Q: The target is the 1,4-alpha-glucan branching protein from Psychromonas: MSIKKQYLKSKPEVKITFEIESKDAADADSISLLSEHNDWQTIEFKKLKSGKFKVAFNVSTATCEGFQYIFQVTNSTGEQSMLLPTGADNYVDNGMNDGGQNAVLKIA

The starting binder is a nanobody, numbered sequentially along its chain: QLQLVESGGGLVQAGGSMRLSCAASRNIDANEMGWHRQAPGKQRELVAKILSTATDYADSVKGRFTISRDNTKNTVYLQMNSLKVEDTAVYYCAAYDLKEKTSYWGQGTQVTVSS

Predicted starting complex, target first:
């Protein structure tokens, strides 16, 4: 699992890139990002030839100090589950009283 | 302030089906929504949750229960099929506001499954 932050010089934005291997994603057939930065609208990871999954997006450094996120994984039979991402800057309680957490990424 | 009102509970025979509804007093688009249940003498447990279109279920109900939402009606549903006596509990609708870090709970609706 890797997280890349690329701060742009020409505008107040950072490009965030998540990359994860299938073995670290419960052997998922597909992976989606759910994130506070876009009001929890689903963004599907692209599956690369290598078998890795990748998603990239820009976040404003002027208005965003950080955001919560989690992954949804789908297996070969279509069953879905939530996956807690590794390598986050912090983790917070998701509030459902199930012992679950969301990951947090710091931006500004 | 968010108010949640459950409806649809009652008595049903084992093997039967029932649908619970949870009406919210305001827009819930940005909330994680969930159904919990508490059987007599047991701790309250999460049954199902939904965030945007993404769902997750307790192992004990997978394949039998389906959570869904209708954001135009600010309503969350729990479709319960192939009901078992062990599903007998008070079912609570819950919403978590991830921004405010605040949980909201309904008053609960009784589901009784008879053999």
């Amino acid at each position: 699992m890797s997280i890349k932050k690329q701060y742009l010089k020409s505008k107040p934005e950072v490009k965030i890139t998540f990359e994860i291997e299938s073995k670290d994603a419960a052997d998922a057939d597909s992976i989606s990002l759910l994130s506070e930065h876009n009001d929890w609208q689903t963004i599907e990871f692209k599956k690369l030839k290598s078998g890795k999954f990748k998603v990239a997006f820009n976040v404003s450094t002027a208005t965003c100090e950080g955001f919560q996120y989690i992954f949804q994984v789908t297996n070969s039979t279509g069953e879905q589950s939530m996956l807690l991402p590794t390598g986050a800057d912090n983790y917070v309680d998701n509030g459902m009283n199930d012992g679950g957490q969301n990951a947090v990424l710091k931006i500004a | 302030q968010l108010q949640l009102v459950e409806s649809g509970g009652g008595l049903v025979q084992a093997g039967g089906s029932m649908r619970l509804s949870c009406a919210a007093s305001r827009n819930i688009d940005a909330n994680e929504m969930g159904w919990h249940r508490q059987a007599p003498g047991k701790q309250r447990e999460l049954v199902a949750k939904i965030l945007s279109t993404a769902t997750d279920y307790a192992d004990s109900v997978k394949g039998r229960f389906t959570i869904s939402r209708d954001n135009t009606k600010n309503t969350v549903y729990l479709q319960m099929n192939s009901l078992k006596v062990e599903d007998t509990a008070v079912y609570y609708c819950a919403a978590y506001d991830l921004k405010e870090k605040t949980s909201y709970w309904g008053q609960g609706t009784q589901v009784t499954v008879s053999s």

A: All structures and binding effects discussed here are computed rather than measured.

Q: Does Y96->W, in the binder's CDR3, make it stick better to the target?

A: No, it makes predicted binding worse. The tyrosine lies against N94 and G95 in a target loop, whereas the tryptophan design cannot be placed reliably on the target. The larger double ring may fit that loop poorly.

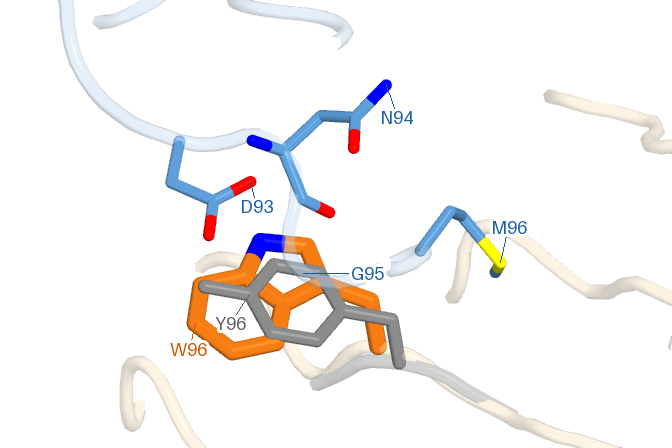
Y96->W near target N94 and G95, with the old side chain gray, the new one orange and target residues blue. Dashes in these pictures mark polar contacts in a single prediction; the text counts only contacts that most of the models share.

Q: Would Y96->L be expected to raise or lower binding?

A: Lower it, most likely. No dependable binding arrangement emerges with leucine. It is hydrophobic, but its branched end may be a poor substitute for a flat ring against target N94 and G95.

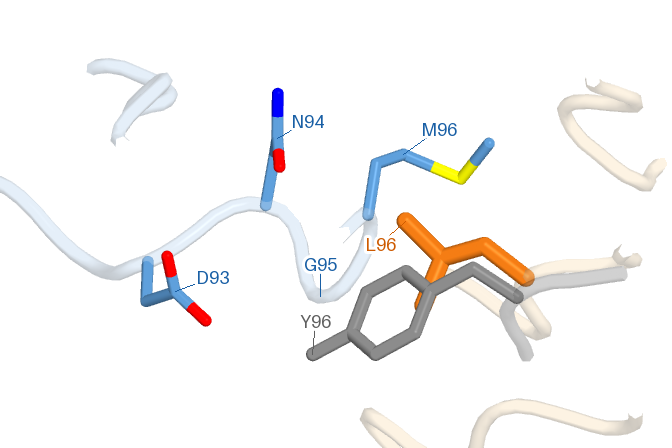
Y96->L beside target D93, N94, G95 and M96.

Q: Describe the change in predicted affinity from L98->D, also in CDR3.

A: Predicted affinity falls. Binder L98 rests against target W40, and its backbone hydrogen-bonds to target Q68. The new contacts are uncertain, but a short, charged aspartate is costly to pull out of water and probably covers the tryptophan poorly.

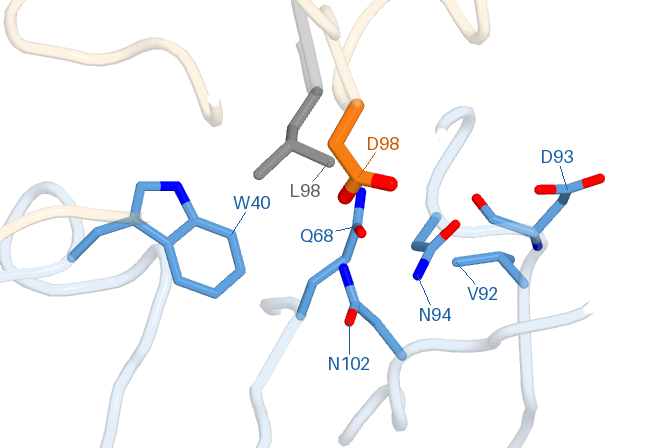
L98->D, overlaid on the earlier design's pose, near target W40 and Q68.

Q: Would L51->T, in CDR2, be a gain or a loss for binding?

A: A predicted loss. Binder L51 sits on a hydrophobic patch formed by target L34 and W40. Threonine is shorter and more polar, so it may leave the patch partly uncovered, though this design's placement is too uncertain to tell.

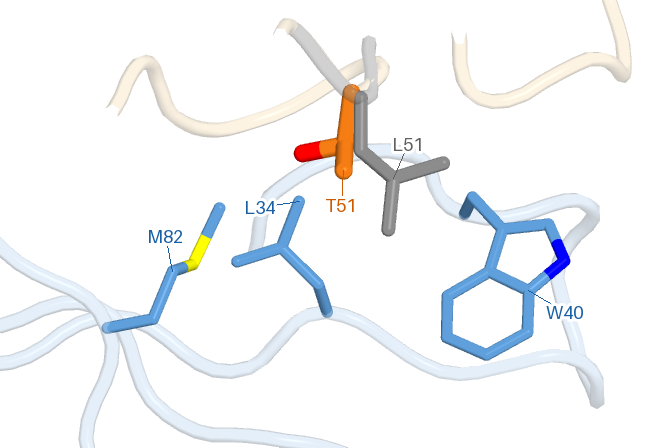
L51->T, overlaid on the earlier design's pose, near target L34 and W40.

Q: Does a larger residue there, L51->W, improve binding?

A: No, modelled binding is worse, and the binder has no convincing position on the target. Tryptophan offers plenty of nonpolar surface, but its rigid rings may not fit where leucine meets target L34 and W40.

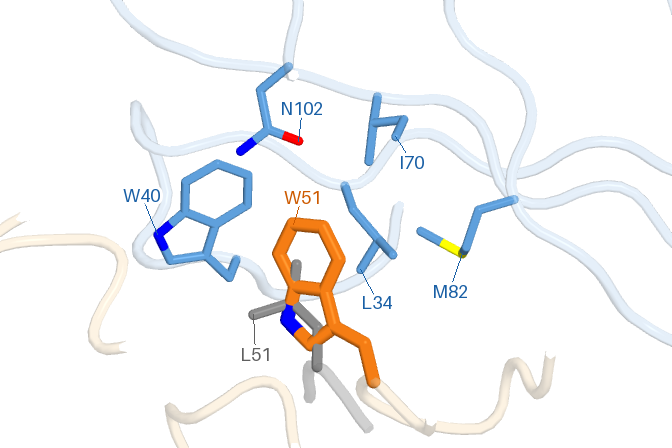
L51->W among target L34, W40, I70 and M82.

Q: Would L51->V raise or lower binding?

A: It is expected to lower it, again without a trustworthy structure. Valine is hydrophobic but a carbon shorter than leucine. Together, these replacements suggest that target L34 and W40 need leucine's reach and shape as well as its nonpolar character.

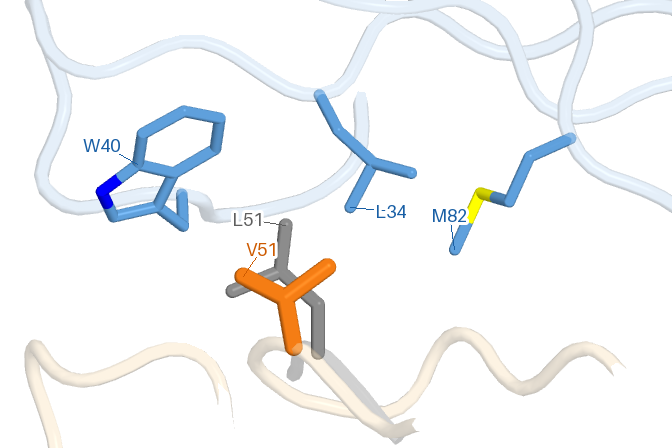
L51->V beside target L34, W40 and M82.

Q: How does predicted affinity change with A95->V, in CDR3?

A: It falls, so the starting design is still the current lead. Binder A95 only grazes target M96, and the valine design yields no reliable complex. Space may be tight here, but so faint a contact does not explain the result.

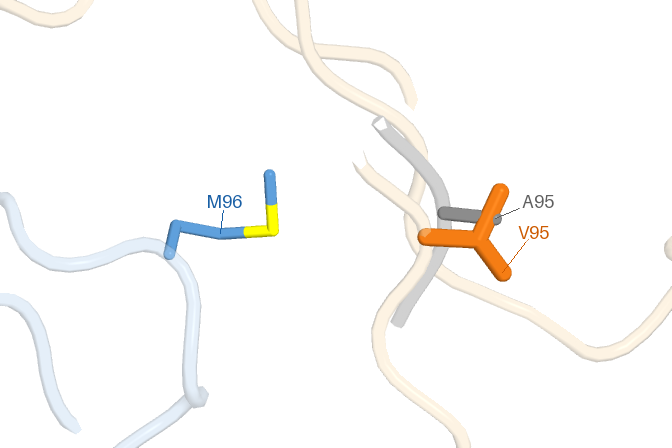
A95->V near target M96.

Q: Is Y96->T a gain or a loss?

A: A predicted gain, and this design becomes the current lead. Where tyrosine leans on target N94 and G95, threonine keeps contact with G95 and hydrogen-bonds to its backbone. That bond may outweigh the missing ring in this setting, even as binder D56 loses contact with target M82.

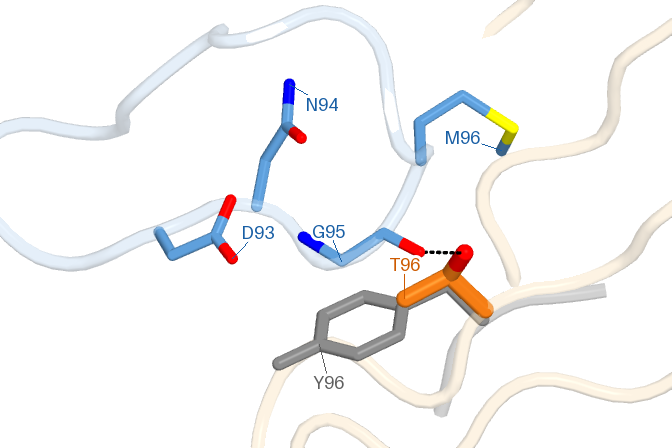
Y96->T beside target N94, G95 and M96.

Q: With T96 carried forward, does A94->F in CDR3 make the binder stick better?

A: No, it makes predicted binding far worse. Binder A94 hardly reaches target M96, and with phenylalanine the complex cannot be modelled with confidence. A ring in place of a methyl group may crowd the interface or the nanobody's own fold.

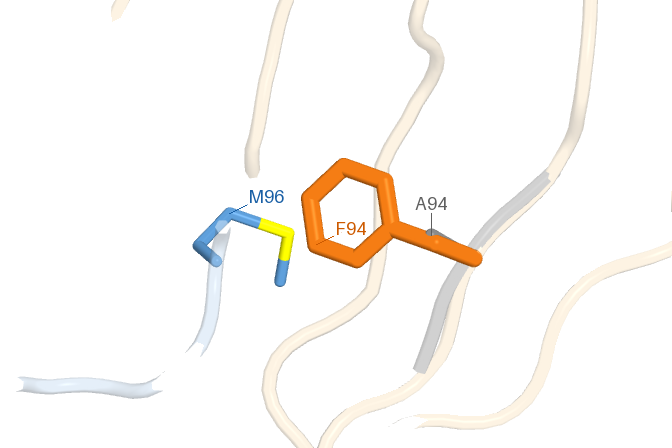
A94->F, overlaid on the earlier design's pose, near target M96.

Q: Relative to the current lead, would E32->Y in CDR1 raise or lower binding?

A: Raise it, by the prediction, making this the current lead. The glutamate contacts target M96, while tyrosine keeps that contact and extends to target M82 and N94. An aromatic ring plausibly suits these methionines better than a charged carboxylate does.

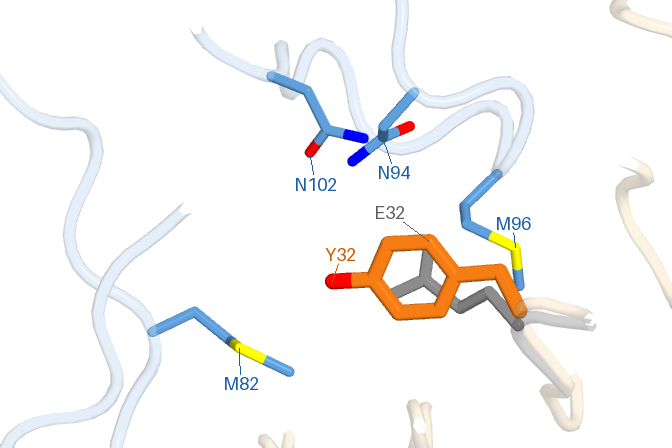
E32->Y among target M82, N94, M96 and N102.

Q: With Y32 and T96 in the binder, describe the effect of S52->G in CDR2.

A: Predicted affinity holds about steady, and the current lead keeps its serine. That serine hydrogen-bonds to the backbone of target W40, which glycine merely brushes. The bond apparently adds little, perhaps because water can take its place.

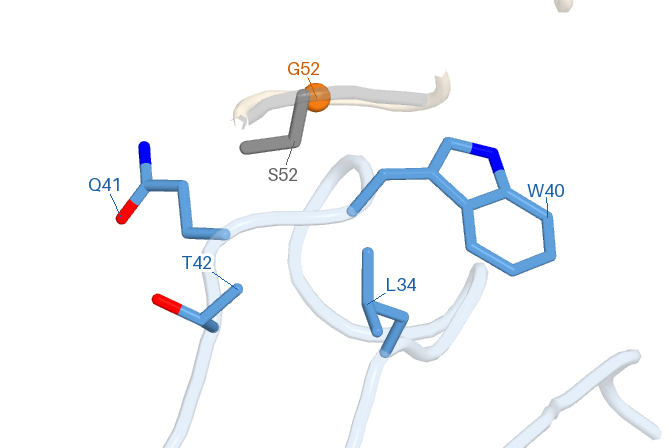
S52->G near target L34, W40 and T42.

Q: Would G34->N, in CDR1, be a gain or a loss?

A: A large predicted loss. Binder G34 makes only glancing contact with target M96, and asparagine presses against it, so the contacts alone do not explain the drop. A polar amide may be intruding on space that glycine leaves for the methionine.

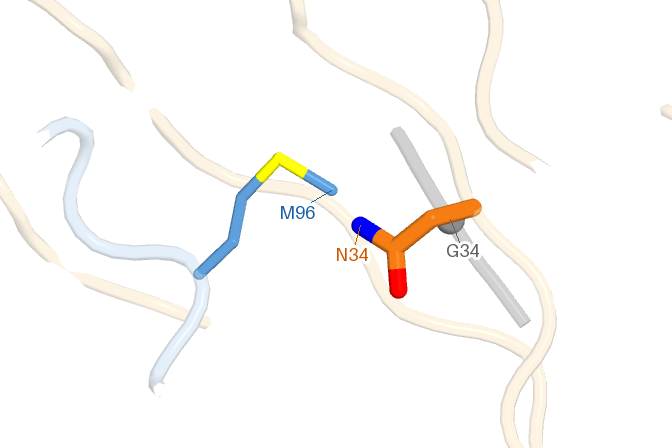
G34->N beside target M96.

Q: Does L51->H help the binder hold the target?

A: No, computed binding is far worse. Histidine stays against target W40 but loses leucine's contact with target L34, and a new hydrogen bond from binder Y32 to target N102 does not compensate. As with threonine, tryptophan and valine, the likely problem is a poorer match to the hydrophobic patch.

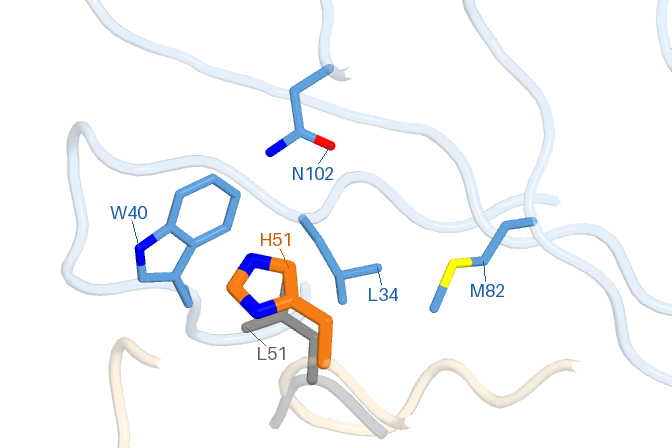
L51->H near target L34, W40 and N102.

Q: Would T53->A, in CDR2, be expected to raise or lower binding?

A: Raise it, most likely, and A53 joins the current lead. Threonine's hydrogen bond to target T42 gives way to one from alanine's backbone to target Q72. Elsewhere, binder Y32 gains a hydrogen bond to target N102, and binder K49 and S52 meet target M82 and L34, respectively, while binder A54 leaves target L34. The smaller side chain may let CDR2 settle more favorably against the target's strands.

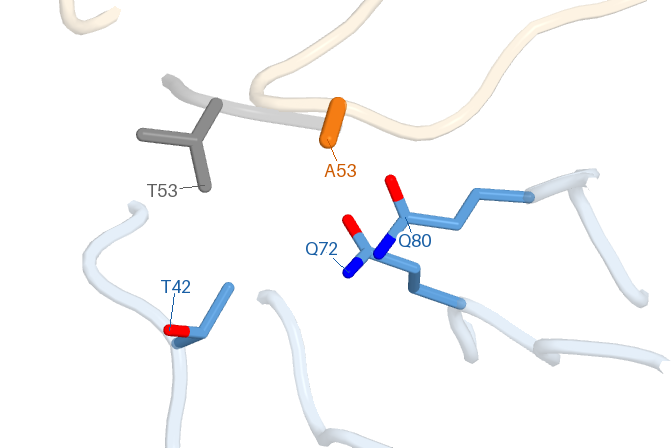
T53->A near target T42, Q72 and Q80.

Q: What happens to predicted affinity with A30->T, in CDR1?

A: It falls. Alanine skims target D39 and W40, and threonine contacts them more fully. However, binder Y32 loses its hydrogen bond to target N102, and binder K99 loses a salt bridge to target D39. Those losses may outweigh both the closer fit and the separation of binder D56 from the similarly charged target D98.

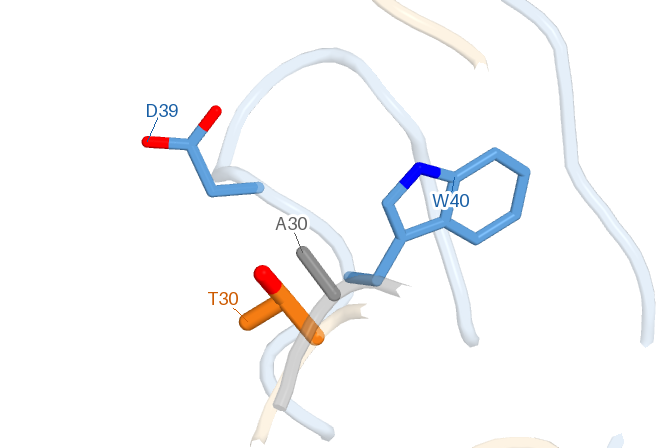
A30->T beside target D39 and W40.

Q: Is A30->V a gain or a loss?

A: A loss in modelled binding. Valine also lies more fully against target D39 and W40, and binder D56 again separates from target D98. This time a hydrogen bond between the backbones of binder T55 and target Q80 disappears. Both branched replacements may nudge the binder away from useful contacts elsewhere.

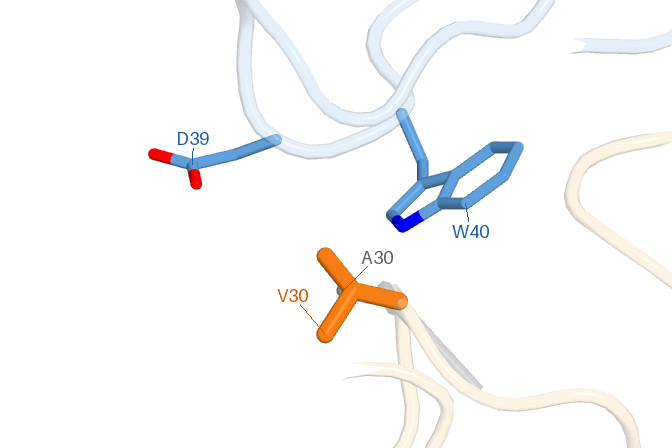
A30->V beside target D39 and W40.

Q: Does T96->Y improve binding, now that the binder carries Y32 and A53?

A: Yes, it improves predicted binding, and this becomes the current lead. Tyrosine gives up threonine's hydrogen bond to the backbone of target G95 but covers target N94 as well as G95. The earlier preference is reversed, possibly because Y32 and A53 alter how the binder sits. Neither can be credited alone, and the local contacts do not explain the reversal.

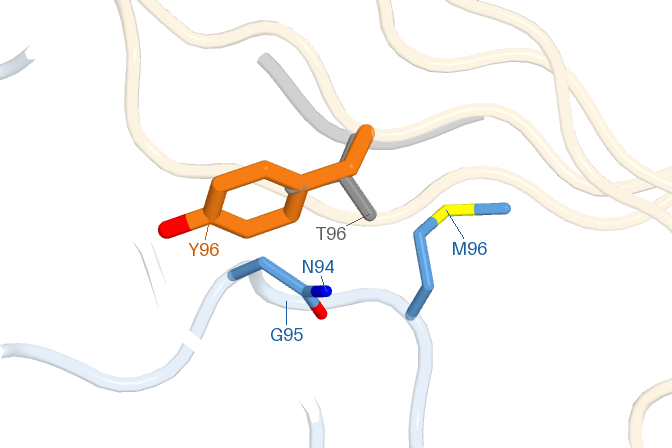
T96->Y beside target N94, G95 and M96.

Q: Relative to that lead, would A54->Y in CDR2 raise or lower binding?

A: It is predicted to lower it sharply. Alanine nestles against target Q72, S81 and M82, with its backbone hydrogen-bonded to Q72. Tyrosine keeps those neighbors and adds target I70, but loses the bond.

Its bulk seems to shift the interface. Binder Y32 loses its contact with target M82 and its hydrogen bond to target N102, and binder A30 leaves target W40. New contacts from binder L46 to target M96 and binder S52 to target W40 do not make up the difference.

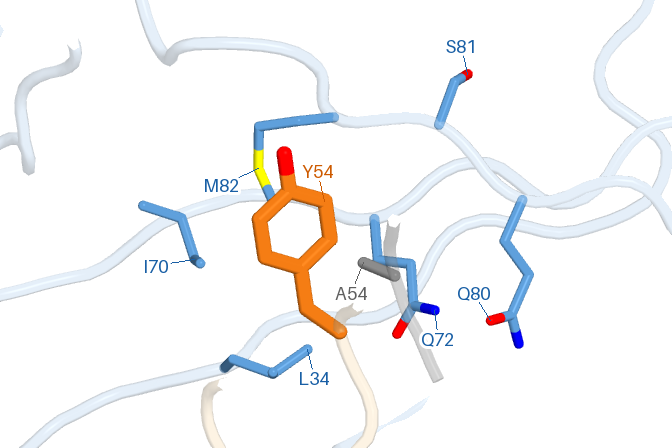
A54->Y among target I70, Q72, S81 and M82.

Q: Describe the change in predicted affinity from S52->Y.

A: Predicted affinity falls steeply. In the current lead, the serine rests against target L34. Tyrosine keeps that contact, reaches target W40 and hydrogen-bonds to its backbone, while binder Y32 loses packing against target N102. These contacts do not account for so large a drop. Since glycine is tolerated here in an earlier lead, excess bulk is a plausible cause.

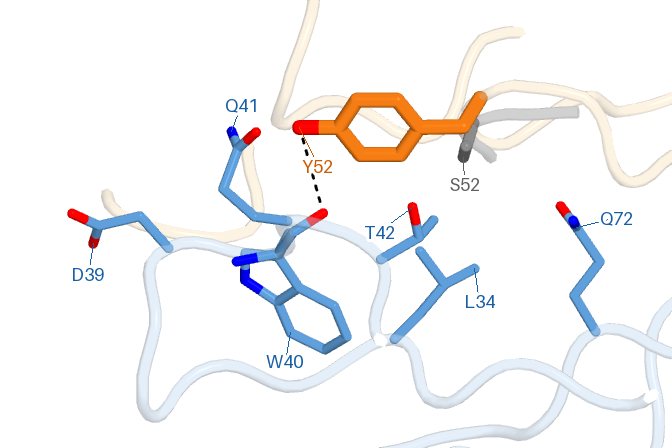
S52->Y near target L34, W40 and Q72.

Q: Which design ranks best overall?

A: The one carrying E32->Y and T53->A, with position 96 back at its starting tyrosine. Its predicted binding is far better than the starting design's, and its interface is modelled with confidence.

Its sequence is: QLQLVESGGGLVQAGGSMRLSCAASRNIDANYMGWHRQAPGKQRELVAKILSAATDYADSVKGRFTISRDNTKNTVYLQMNSLKVEDTAVYYCAAYDLKEKTSYWGQGTQVTVSS

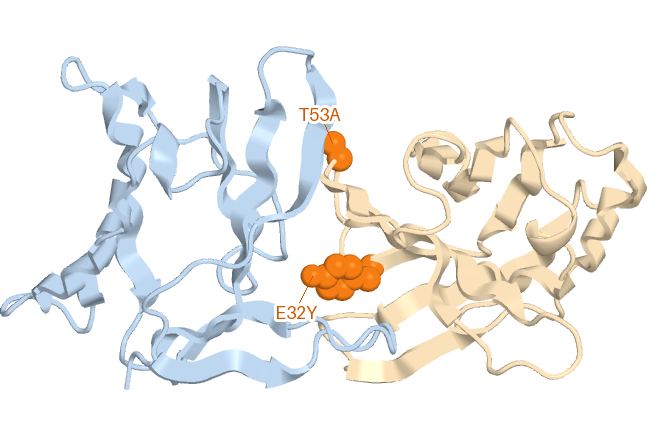
The whole final complex, with the target pale blue, the binder pale orange and the side chains changed by E32->Y and T53->A as orange spheres.

Q: What does this target want from a binder?

A: The predictions favor well-fitted nonpolar contacts supported by hydrogen bonds. Leucine at binder position 51 covers target L34 and W40, and leucine at 98 also meets W40. Tyrosine at binder position 32 spans target M82, N94 and M96 and hydrogen-bonds to N102. Binder position 96 faces target N94 and G95 and favors tyrosine in the final setting, though threonine does better in the starting one.

In CDR2, the predictions favor small side chains at 52 to 54, with the backbones of binder A53 and A54 bonding to target Q72, and binder T55 to the backbone of target Q80. Binder H36 hydrogen-bonds to the backbone of target M96, and binder K49 and K101 form salt bridges with target D98 and E36, respectively, though no replacement tests these residues.

The predictions disfavor aspartate at binder position 98, tryptophan or leucine at 96, every alternative tried at 51, and the larger side chains tried at 30, 34, 52, 54, 94 and 95. Several of those touch more of the target yet rank lower, so a new contact has to be weighed against what it displaces.